# Binding a strand edge on maltose O-acetyltransferase

An exposed β-strand edge poses two chemical problems at once: its backbone needs hydrogen-bond partners, while the greasy side chains around it need cover. Here a 68-residue minibinder meets such a site on maltose O-acetyltransferase from Campylobacterales. All structures and outcomes below come from computation, not from measurements of binding.

Target sequence: MGGVNLNSLTCCYIKNKFYMDIAKVLYIGNGVFMNKNVSLEGEGTVMIGDGVKIGPNVQFITTNHLDGSDEVKDIYIGNNVWIGANCIILPGSIIEENINIAAGSIVRGKILDGKLWAGNPAIKKR

Starting binder: SLSLNSPEAVKKINPEAIIVERSGDLSKPIVSEEYALLVRLVKDYRLIQEDHFTFEGEPRALEIYKRR

Predicted complex (target, then binder):
């Protein structure tokens, strides 16, 4: 699926290109910023809270295709989360509010507290 | 601790907009179980954009709902 037109969505600032491939639903809060080439992939739901900032080339993946098995798991991004450039957010990821994810990180599982997480997989740094 | 795709989770987020991509028979309303929560929620939202297109030979629609 190529880029999609979000011109009528005035509550957010989303740079082109934004990709949404066979995704079912995106819930998005107020004041969200997405840099270029952000993509949503898979058949799950992505929920993005208020004031979230998303760096360029961030991928949200909601479907696992491991060993011929397709598991669909939703992604939750709390308010005022900052996701650095080139992060990959894997199926079922939960990032609670006010947390920063360093550029180049791979997020899986639950990120429930702390201020900065980084790495592959992302682990709490502060 | 937060259960996704529940009325409680969506109310906590209180989304400003809902973006839906549909495929298949676009003449039918959203009635399937996979969209059940959305059907209940969109009553508080207004459809502000609906684009129809074809991708890989299949009809698709992009719908954007904005909180009233």
């Amino acid at each position: 699926m190529g880029g999609v037109n979000l011109n009528s969505l005035t509550c957010c600032y989303i740079k082109n290109k934004f990709y949404m491939d066979i995704a079912k639903v995106l819930y998005i809060g107020n004041g969200v910023f997405m840099n270029k080439n952000v993509s949503l992939e898979g058949e799950g739901t992505v929920m993005i809270g208020d004031g979230v900032k998303i760096g360029p080339n961030v991928q949200f993946i909601t479907t696992n295709h491991l060993d011929g098995s397709d598991e669909v798991k939703d992604i939750y991004i709390g308010n005022n989360v900052w996701i650095g450039a080139n992060c990959i957010i894997l199926p079922g990821s939960i990032i609670e509010e006010n947390i920063n994810i360093a550029a180049g990180s791979i997020v899986r599982g639950k990120i429930l507290d702390g201020k900065l997480w980084a790495g592959n997989p992302a682990i709490k740094k502060r | 601790s937060l259960s996704l795709n529940s009325p409680e989770a969506v109310k906590k987020i209180n989304p400003e907009a809902i973006i839906v991509e549909r495929s298949g028979d676009l003449s039918k309303p959203i009635v399937s179980e996979e969209y059940a929560l959305l059907v209940r929620l969109v009553k508080d939202y207004r459809l502000i954009q609906e684009d129809h297109f074809t991708f890989e030979g299949e009809p698709r629609a992009l719908e954007i709902y904005k909180r009233r």

The binder's first strand pairs with the backbone of target K24, L26 and I28, while its helices cover target V25, Y27, M47 and Y76. Each variant is made from the parent, meaning the best design so far. Residues belong to the binder unless identified as the target's.

## The strand edge and its surroundings

What does E to Y at position 21, in the first strand, do?

Prediction: The modelled interface improves, and this variant becomes the parent. Glutamate offers only a backbone hydrogen bond to target K24. Tyrosine keeps it, adds another to target A23, and nestles against target V4, M20, D21 and I22. Its ring probably suits this largely nonpolar patch better than a carboxylate does.

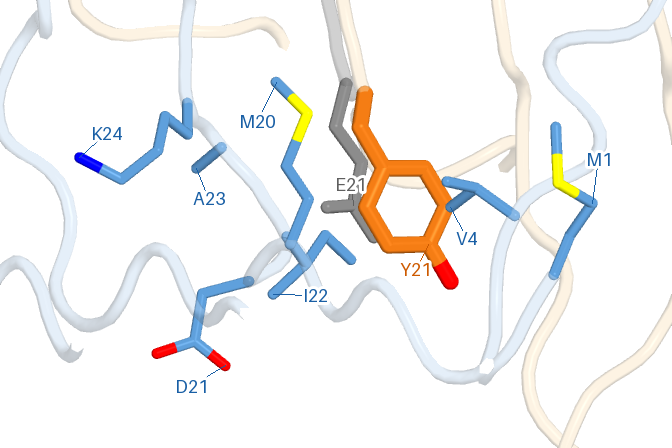
E to Y at position 21, with the old side chain gray, the new one orange, and target residues including V4, M20 and I22 blue. Throughout, dashed lines are the polar contacts of just the one model drawn; the text follows the consensus of the predictions, so the two can differ.

What follows from I to D at position 13, Y to F at 21 and R to E at 22?

Prediction: Predicted binding is far weaker, with no reliable placement of the binder. In the parent, I13 covers target M47 and Y76, where burying aspartate could be costly, but the two strand replacements may also contribute.

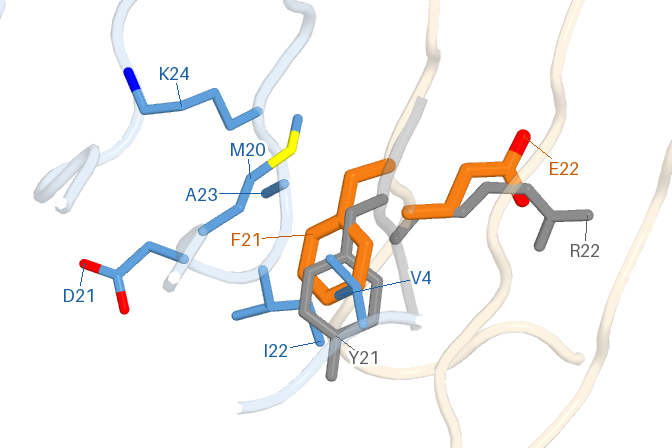
Y to F at 21 and R to E at 22, overlaid on the parent's pose near target M20, I22 and A23.

How does the binder fare with N to E at position 5, K to E at 12 and I to K at 30?

Prediction: It is a much poorer predicted binder, and its docking is uncertain. N5 lies near target D74, and K12 forms a salt bridge with target E96, so both glutamates may face repulsion. Position 30 also brings a charge near nonpolar target A23 and V25.

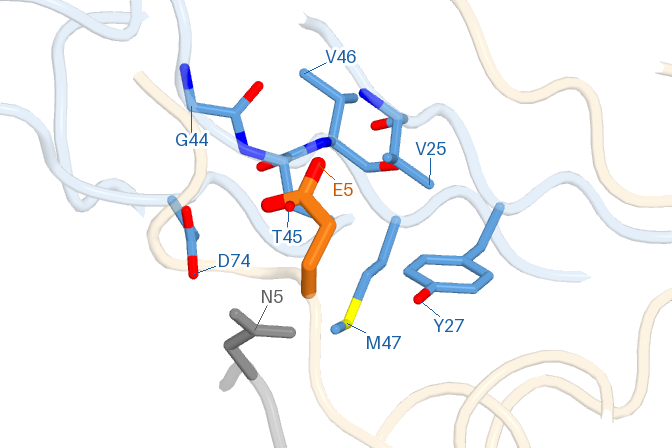
N to E at 5, superimposed on the parent's pose beside target T45, M47 and D74.

What about E to A at position 16, I to M at 30, E to A at 34 and V to L at 42?

Prediction: Predicted affinity is higher, and all four replacements carry forward. A16 preserves glutamate's contacts, including the backbone bond to target I28, while M30 and L42 make no lasting contact. A34 gives up a hydrogen bond to target T45 but removes a negative charge beside target D74. That relief is a plausible cause, though it is not tested alone.

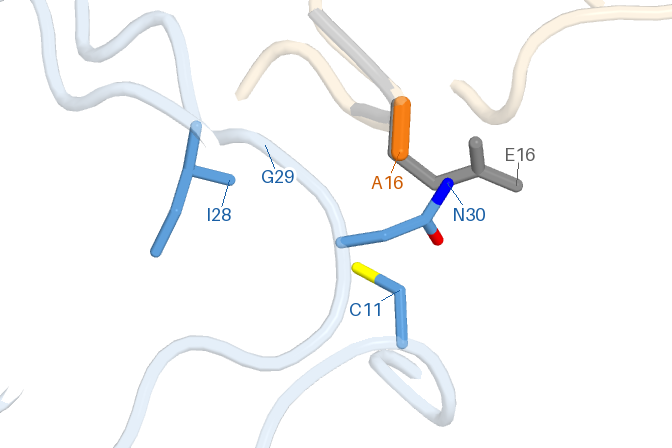
E to A at 16, with target C11, I28, G29 and N30.

What happens with A to Q at position 16, Y to F at 21, A to E at 34 and R to Q at 60?

Prediction: The variant is predicted to bind more weakly. Q16 makes the same contacts as alanine, and E34 makes no steady ones. F21 no longer reaches target V4, and Q60 loses arginine's hydrogen bond to the backbone of target D21. Either loss could matter.

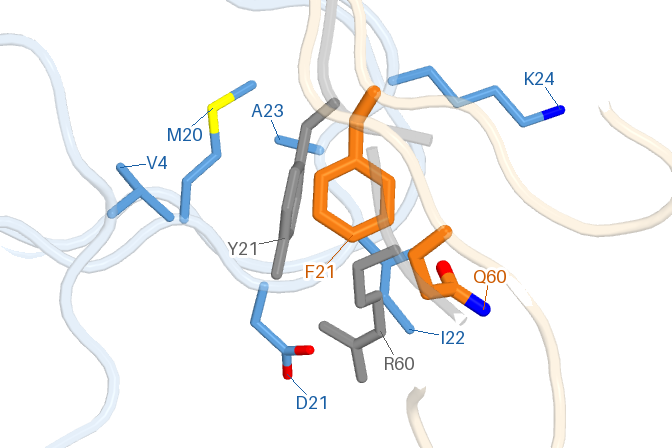
Y to F at 21 and R to Q at 60, near target V4, M20 and D21.

## The hydrophobic surfaces flanking the strand

How do I to K at position 13, I to L at 19 and L to V at 38 affect the interface?

Prediction: Predicted binding is stronger, making this the parent. K13 lies against target M47 and Y76 and hydrogen-bonds to the latter, which isoleucine's side chain cannot do. L19 retains the contacts with target L9 and L26, and V38 touches target Y27 as well as V25. The gain cannot be assigned to one replacement.

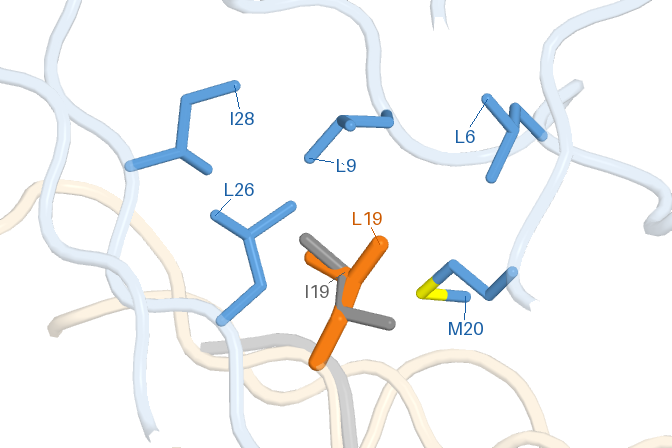
I to L at 19, among target L9, M20, L26 and I28.

What comes of L to E at position 2, L to Y at 19, A to L at 34 and R to K at 60?

Prediction: The modelled interface deteriorates sharply. E2 loses leucine's contact with target Y76, while Y19 trades target L9 for L6, T10 and I28. L34 reaches target V25 and K60 bonds to the backbone of target D21, but V38 leaves target V25 and Y27. The new contacts apparently fail to repay the lost packing.

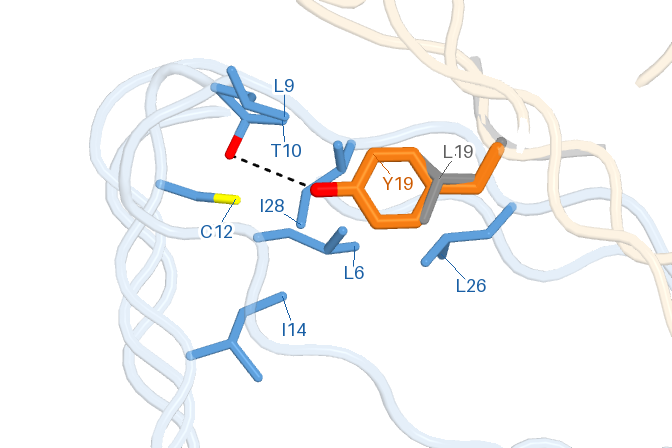
L to Y at 19, with target L6, L9, T10 and L26.

What is the effect of V to W at position 10, A to V at 34 and D to L at 51?

Prediction: Predicted affinity is much lower, and no dependable complex emerges. V10 fits against target Y27 and M47, where tryptophan may be too bulky. The other two positions only graze the target in the parent, although their replacements could affect the binder's fold.

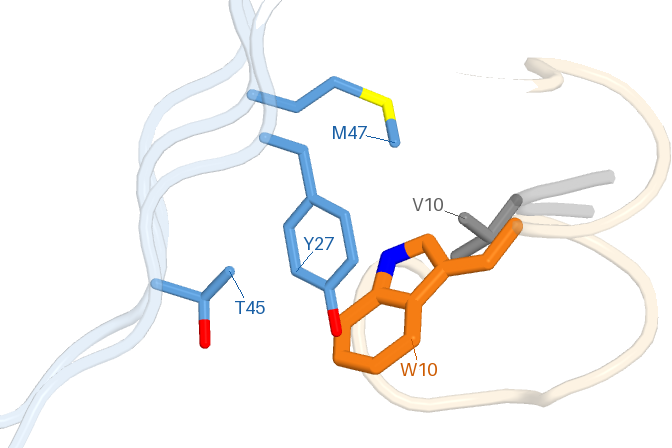
V to W at 10, beside target Y27, T45 and M47.

What do L to Y at position 2 and I to F at 18 bring?

Prediction: This variant is a poorer predicted binder. Y2 keeps target Y76, reaches target I94 and hydrogen-bonds to target E96. F18 stays on target Y27, but V38 loses that ring, suggesting that the larger residue disturbs the packing around it.

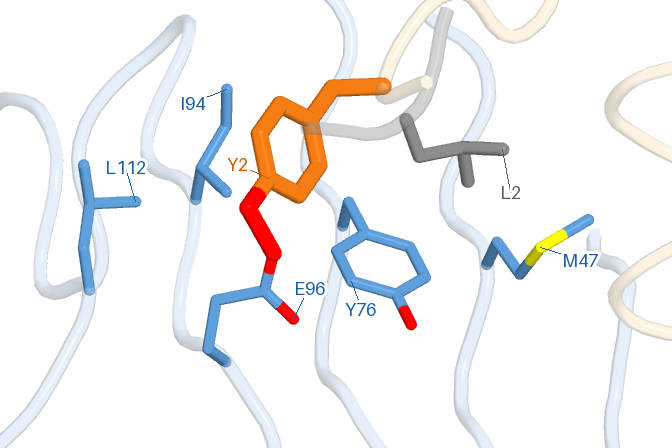
L to Y at 2, near target Y76, I94 and E96.

How does the design respond to L to V at position 37 and P to D at 59?

Prediction: It is predicted to bind more tightly, and both replacements are kept. Position 37, in the second helix, only brushes target Y27 before and after, and position 59 has no persistent contact. A34 now rests on target V25, but the contacts do not clearly explain the gain.

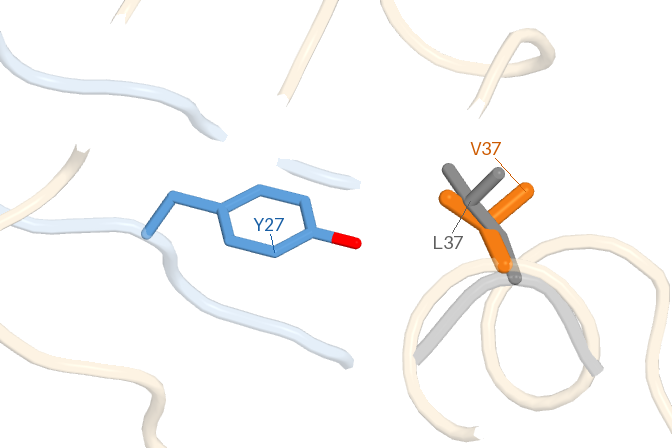
L to V at 37, with target Y27.

## The sheet and the neighbouring loops

What results from Y to E at position 21, F to V at 53 and F to I at 55?

Prediction: Predicted binding is weaker. E21 hydrogen-bonds to the backbone of target I22, but loses target V4 and sits against acidic target D21. V53 gives up a glancing contact with target V4, and I55 keeps target M1 while losing target G2 and Y19. Removing three rings probably leaves these loops less well covered.

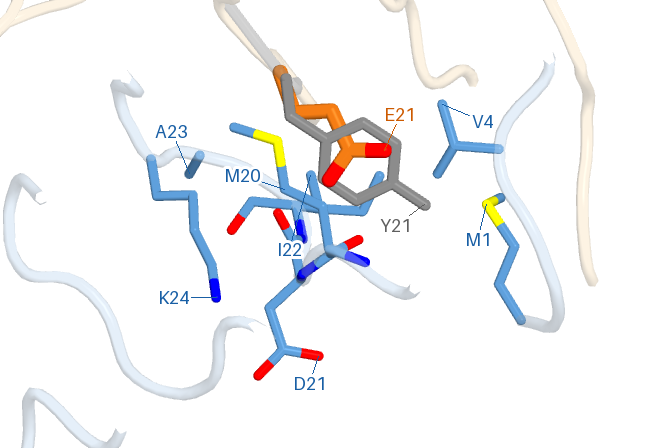
Y to E at 21, among target V4, M20, D21 and I22.

What about P to L at position 15, A to F at 17 and F to Y at 53?

Prediction: The modelled interface deteriorates. L15 adds contacts with target G29 and M47, F17 adds target L9 and C11, and Y53 still skims target V4. However, V38 loses target Y27, and S23 loses its hydrogen bond to the backbone of target A23. Bulk at one end of the strand may shift the rest.

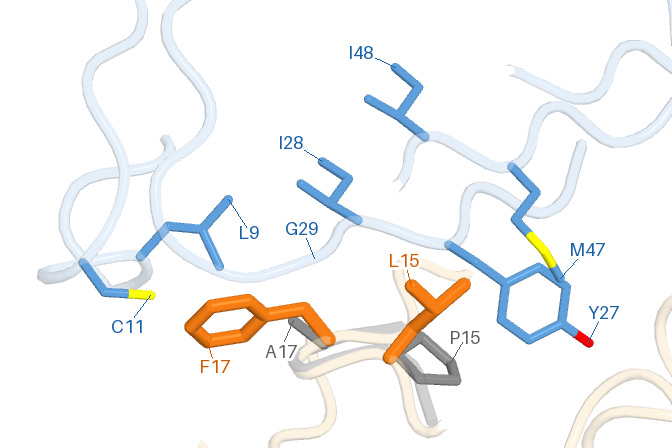
A to F at 17 and P to L at 15, near target L9, C11, Y27 and M47.

What does Y to R at position 21 do on its own?

Prediction: Predicted affinity is lower. Arginine hydrogen-bonds to the backbones of target M1, G2 and M20 but lacks tyrosine's contact with target V4, and S23 and F55 each lose a contact. The ring's fit seems to be worth more than extra polar bonds, which must compete with water.

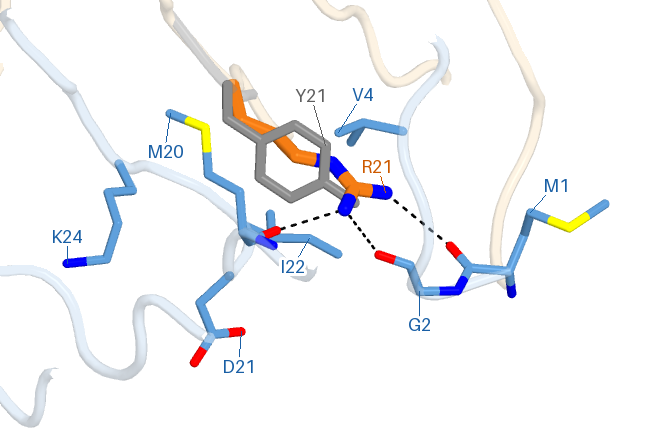
Y to R at 21, with target M1, G2, V4 and M20.

What follows from L to Y at position 4, L to V at 19, L to H at 62 and I to S at 64?

Prediction: The variant is predicted to bind far more weakly, with no trustworthy bound arrangement. In the parent, L4 sits against target T45, M47 and D74, L19 against target L9 and L26, and L62 against target V4, while I64 grazes target L6. Changing size or polarity at all four probably disrupts several patches together.

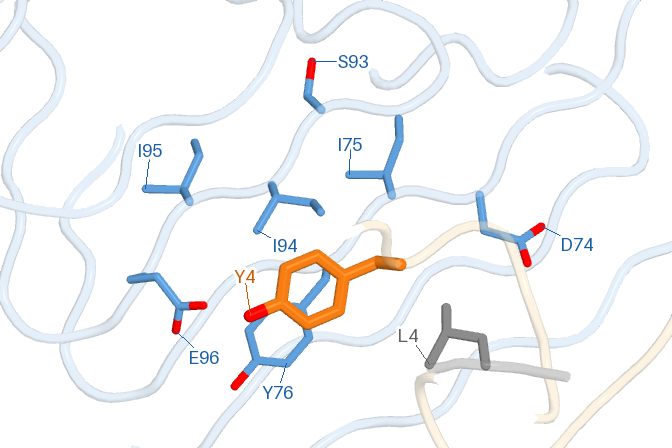
L to Y at 4, overlaid on the parent's pose near target D74, I75 and Y76.

How do I to V at position 18, Y to F at 21 and R to F at 60 fare?

Prediction: Predicted binding is much weaker. V18 still touches target Y27, but F21 again misses target V4. F60 lies against target M1 and I22 instead of hydrogen-bonding to target D21. These losses echo the earlier replacements at 21 and 60, without clearly explaining the larger drop.

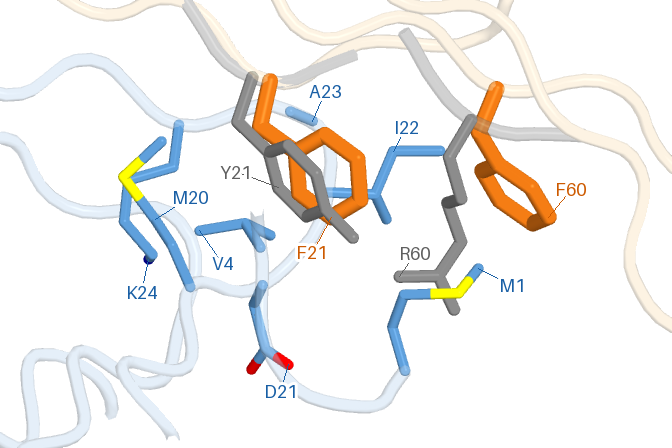
Y to F at 21 and R to F at 60, beside target M1, V4, D21 and I22.

What happens with P to L at position 15, A to T at 17, L to F at 19 and R to E at 67?

Prediction: The result is a far poorer predicted binder, whose position on the target is unresolved. Phenylalanine may crowd the space L19 occupies beside target L9 and L26. Yet P15 on target Y27, A17 paired with target I28 and R67 near target N30 all change too, so the cause remains open.

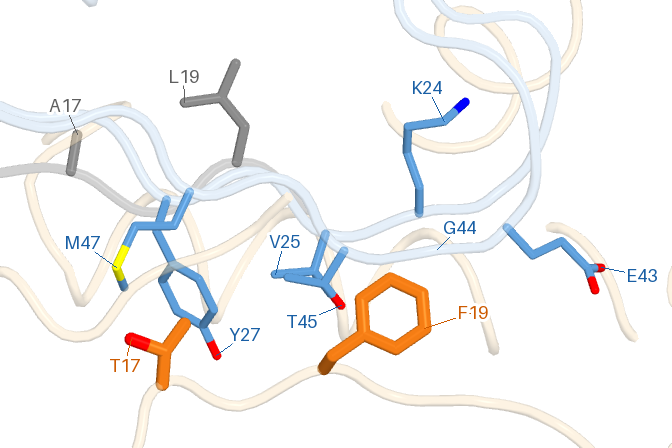
L to F at 19 and A to T at 17, superimposed on the parent's pose with target K24, V25 and Y27.

What is the effect of S to H at position 1, A to R at 17, Y to V at 21 and L to I at 62?

Prediction: The modelled interface deteriorates greatly. H1 hardly meets the target, I62 retains target V4, and R17 gains a hydrogen bond to target T10. V21, however, loses target V4 and I22, probably because it is too short. L19 also leaves target L9, and I48 leaves target S8.

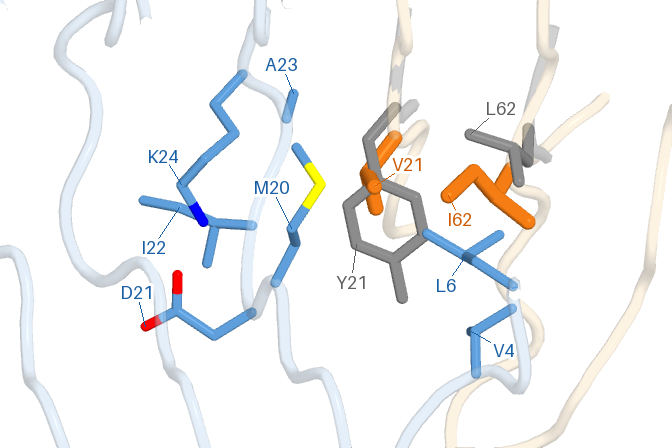
Y to V at 21 and L to I at 62, near target V4, M20 and I22.

What comes of L to Q at position 4, V to I at 38, F to R at 53 and R to I at 67?

Prediction: Predicted affinity is far lower, and the binder cannot be placed with confidence. Glutamine may cover target M47 less well than leucine, and isoleucine may fit differently against target V25 and Y27. Positions 53 and 67 make only marginal contacts in the parent, but cannot be ruled out.

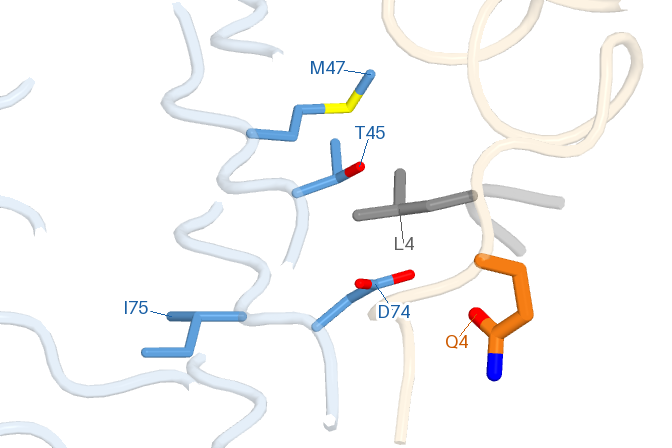
L to Q at 4, overlaid on the parent's pose beside target T45, M47 and D74.

## The whole interface

The best design is the variant that introduces V37 and D59, a far better predicted binder than the start. It also inherits K13, A16, L19, Y21, M30, A34, V38 and L42.

Final binder: SLSLNSPEAVKKKNPAAILVYRSGDLSKPMVSEAYAVVVRLLKDYRLIQEDHFTFEGEDRALEIYKRR

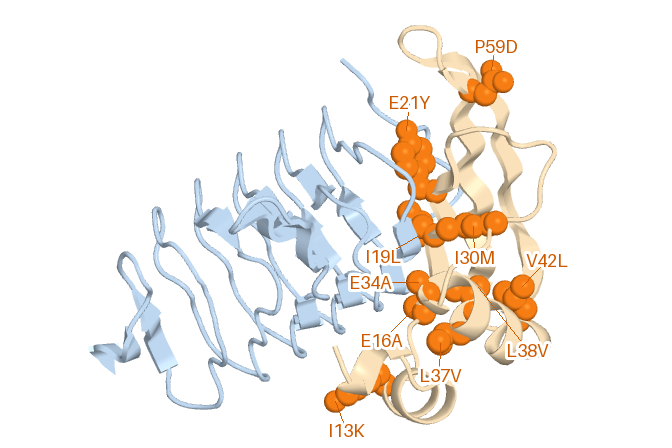
The final complex, with the target pale blue, the binder pale orange and side chains that differ from the start as orange spheres.

The predictions favor a strand whose positions 16, 17, 19 and 21 pair with the backbone of target I28, L26 and K24. The clearest side-chain preference is tyrosine at 21, spanning target V4, M20 and I22. It outperforms glutamate and arginine in single replacements, and every variant with phenylalanine or valine there also falls behind.

The other preferences are inferred from combined replacements. The predictions favor modestly sized aliphatic residues on the hydrophobic surfaces: L19 on target L9 and L26, L4 and V10 around target M47, and A34, V38 and I18 around target V25 and Y27. F55 and L62 cover the target's N-terminus, while K13 and R60 supply hydrogen bonds to target Y76 and the backbone of target D21.

They disfavor acidic residues near target D74 and E96, and bulky rings at positions 4, 10 and 17 to 19. Extra contacts are no guarantee of stronger predicted binding, particularly when they come at the expense of packing on target V4 or Y27.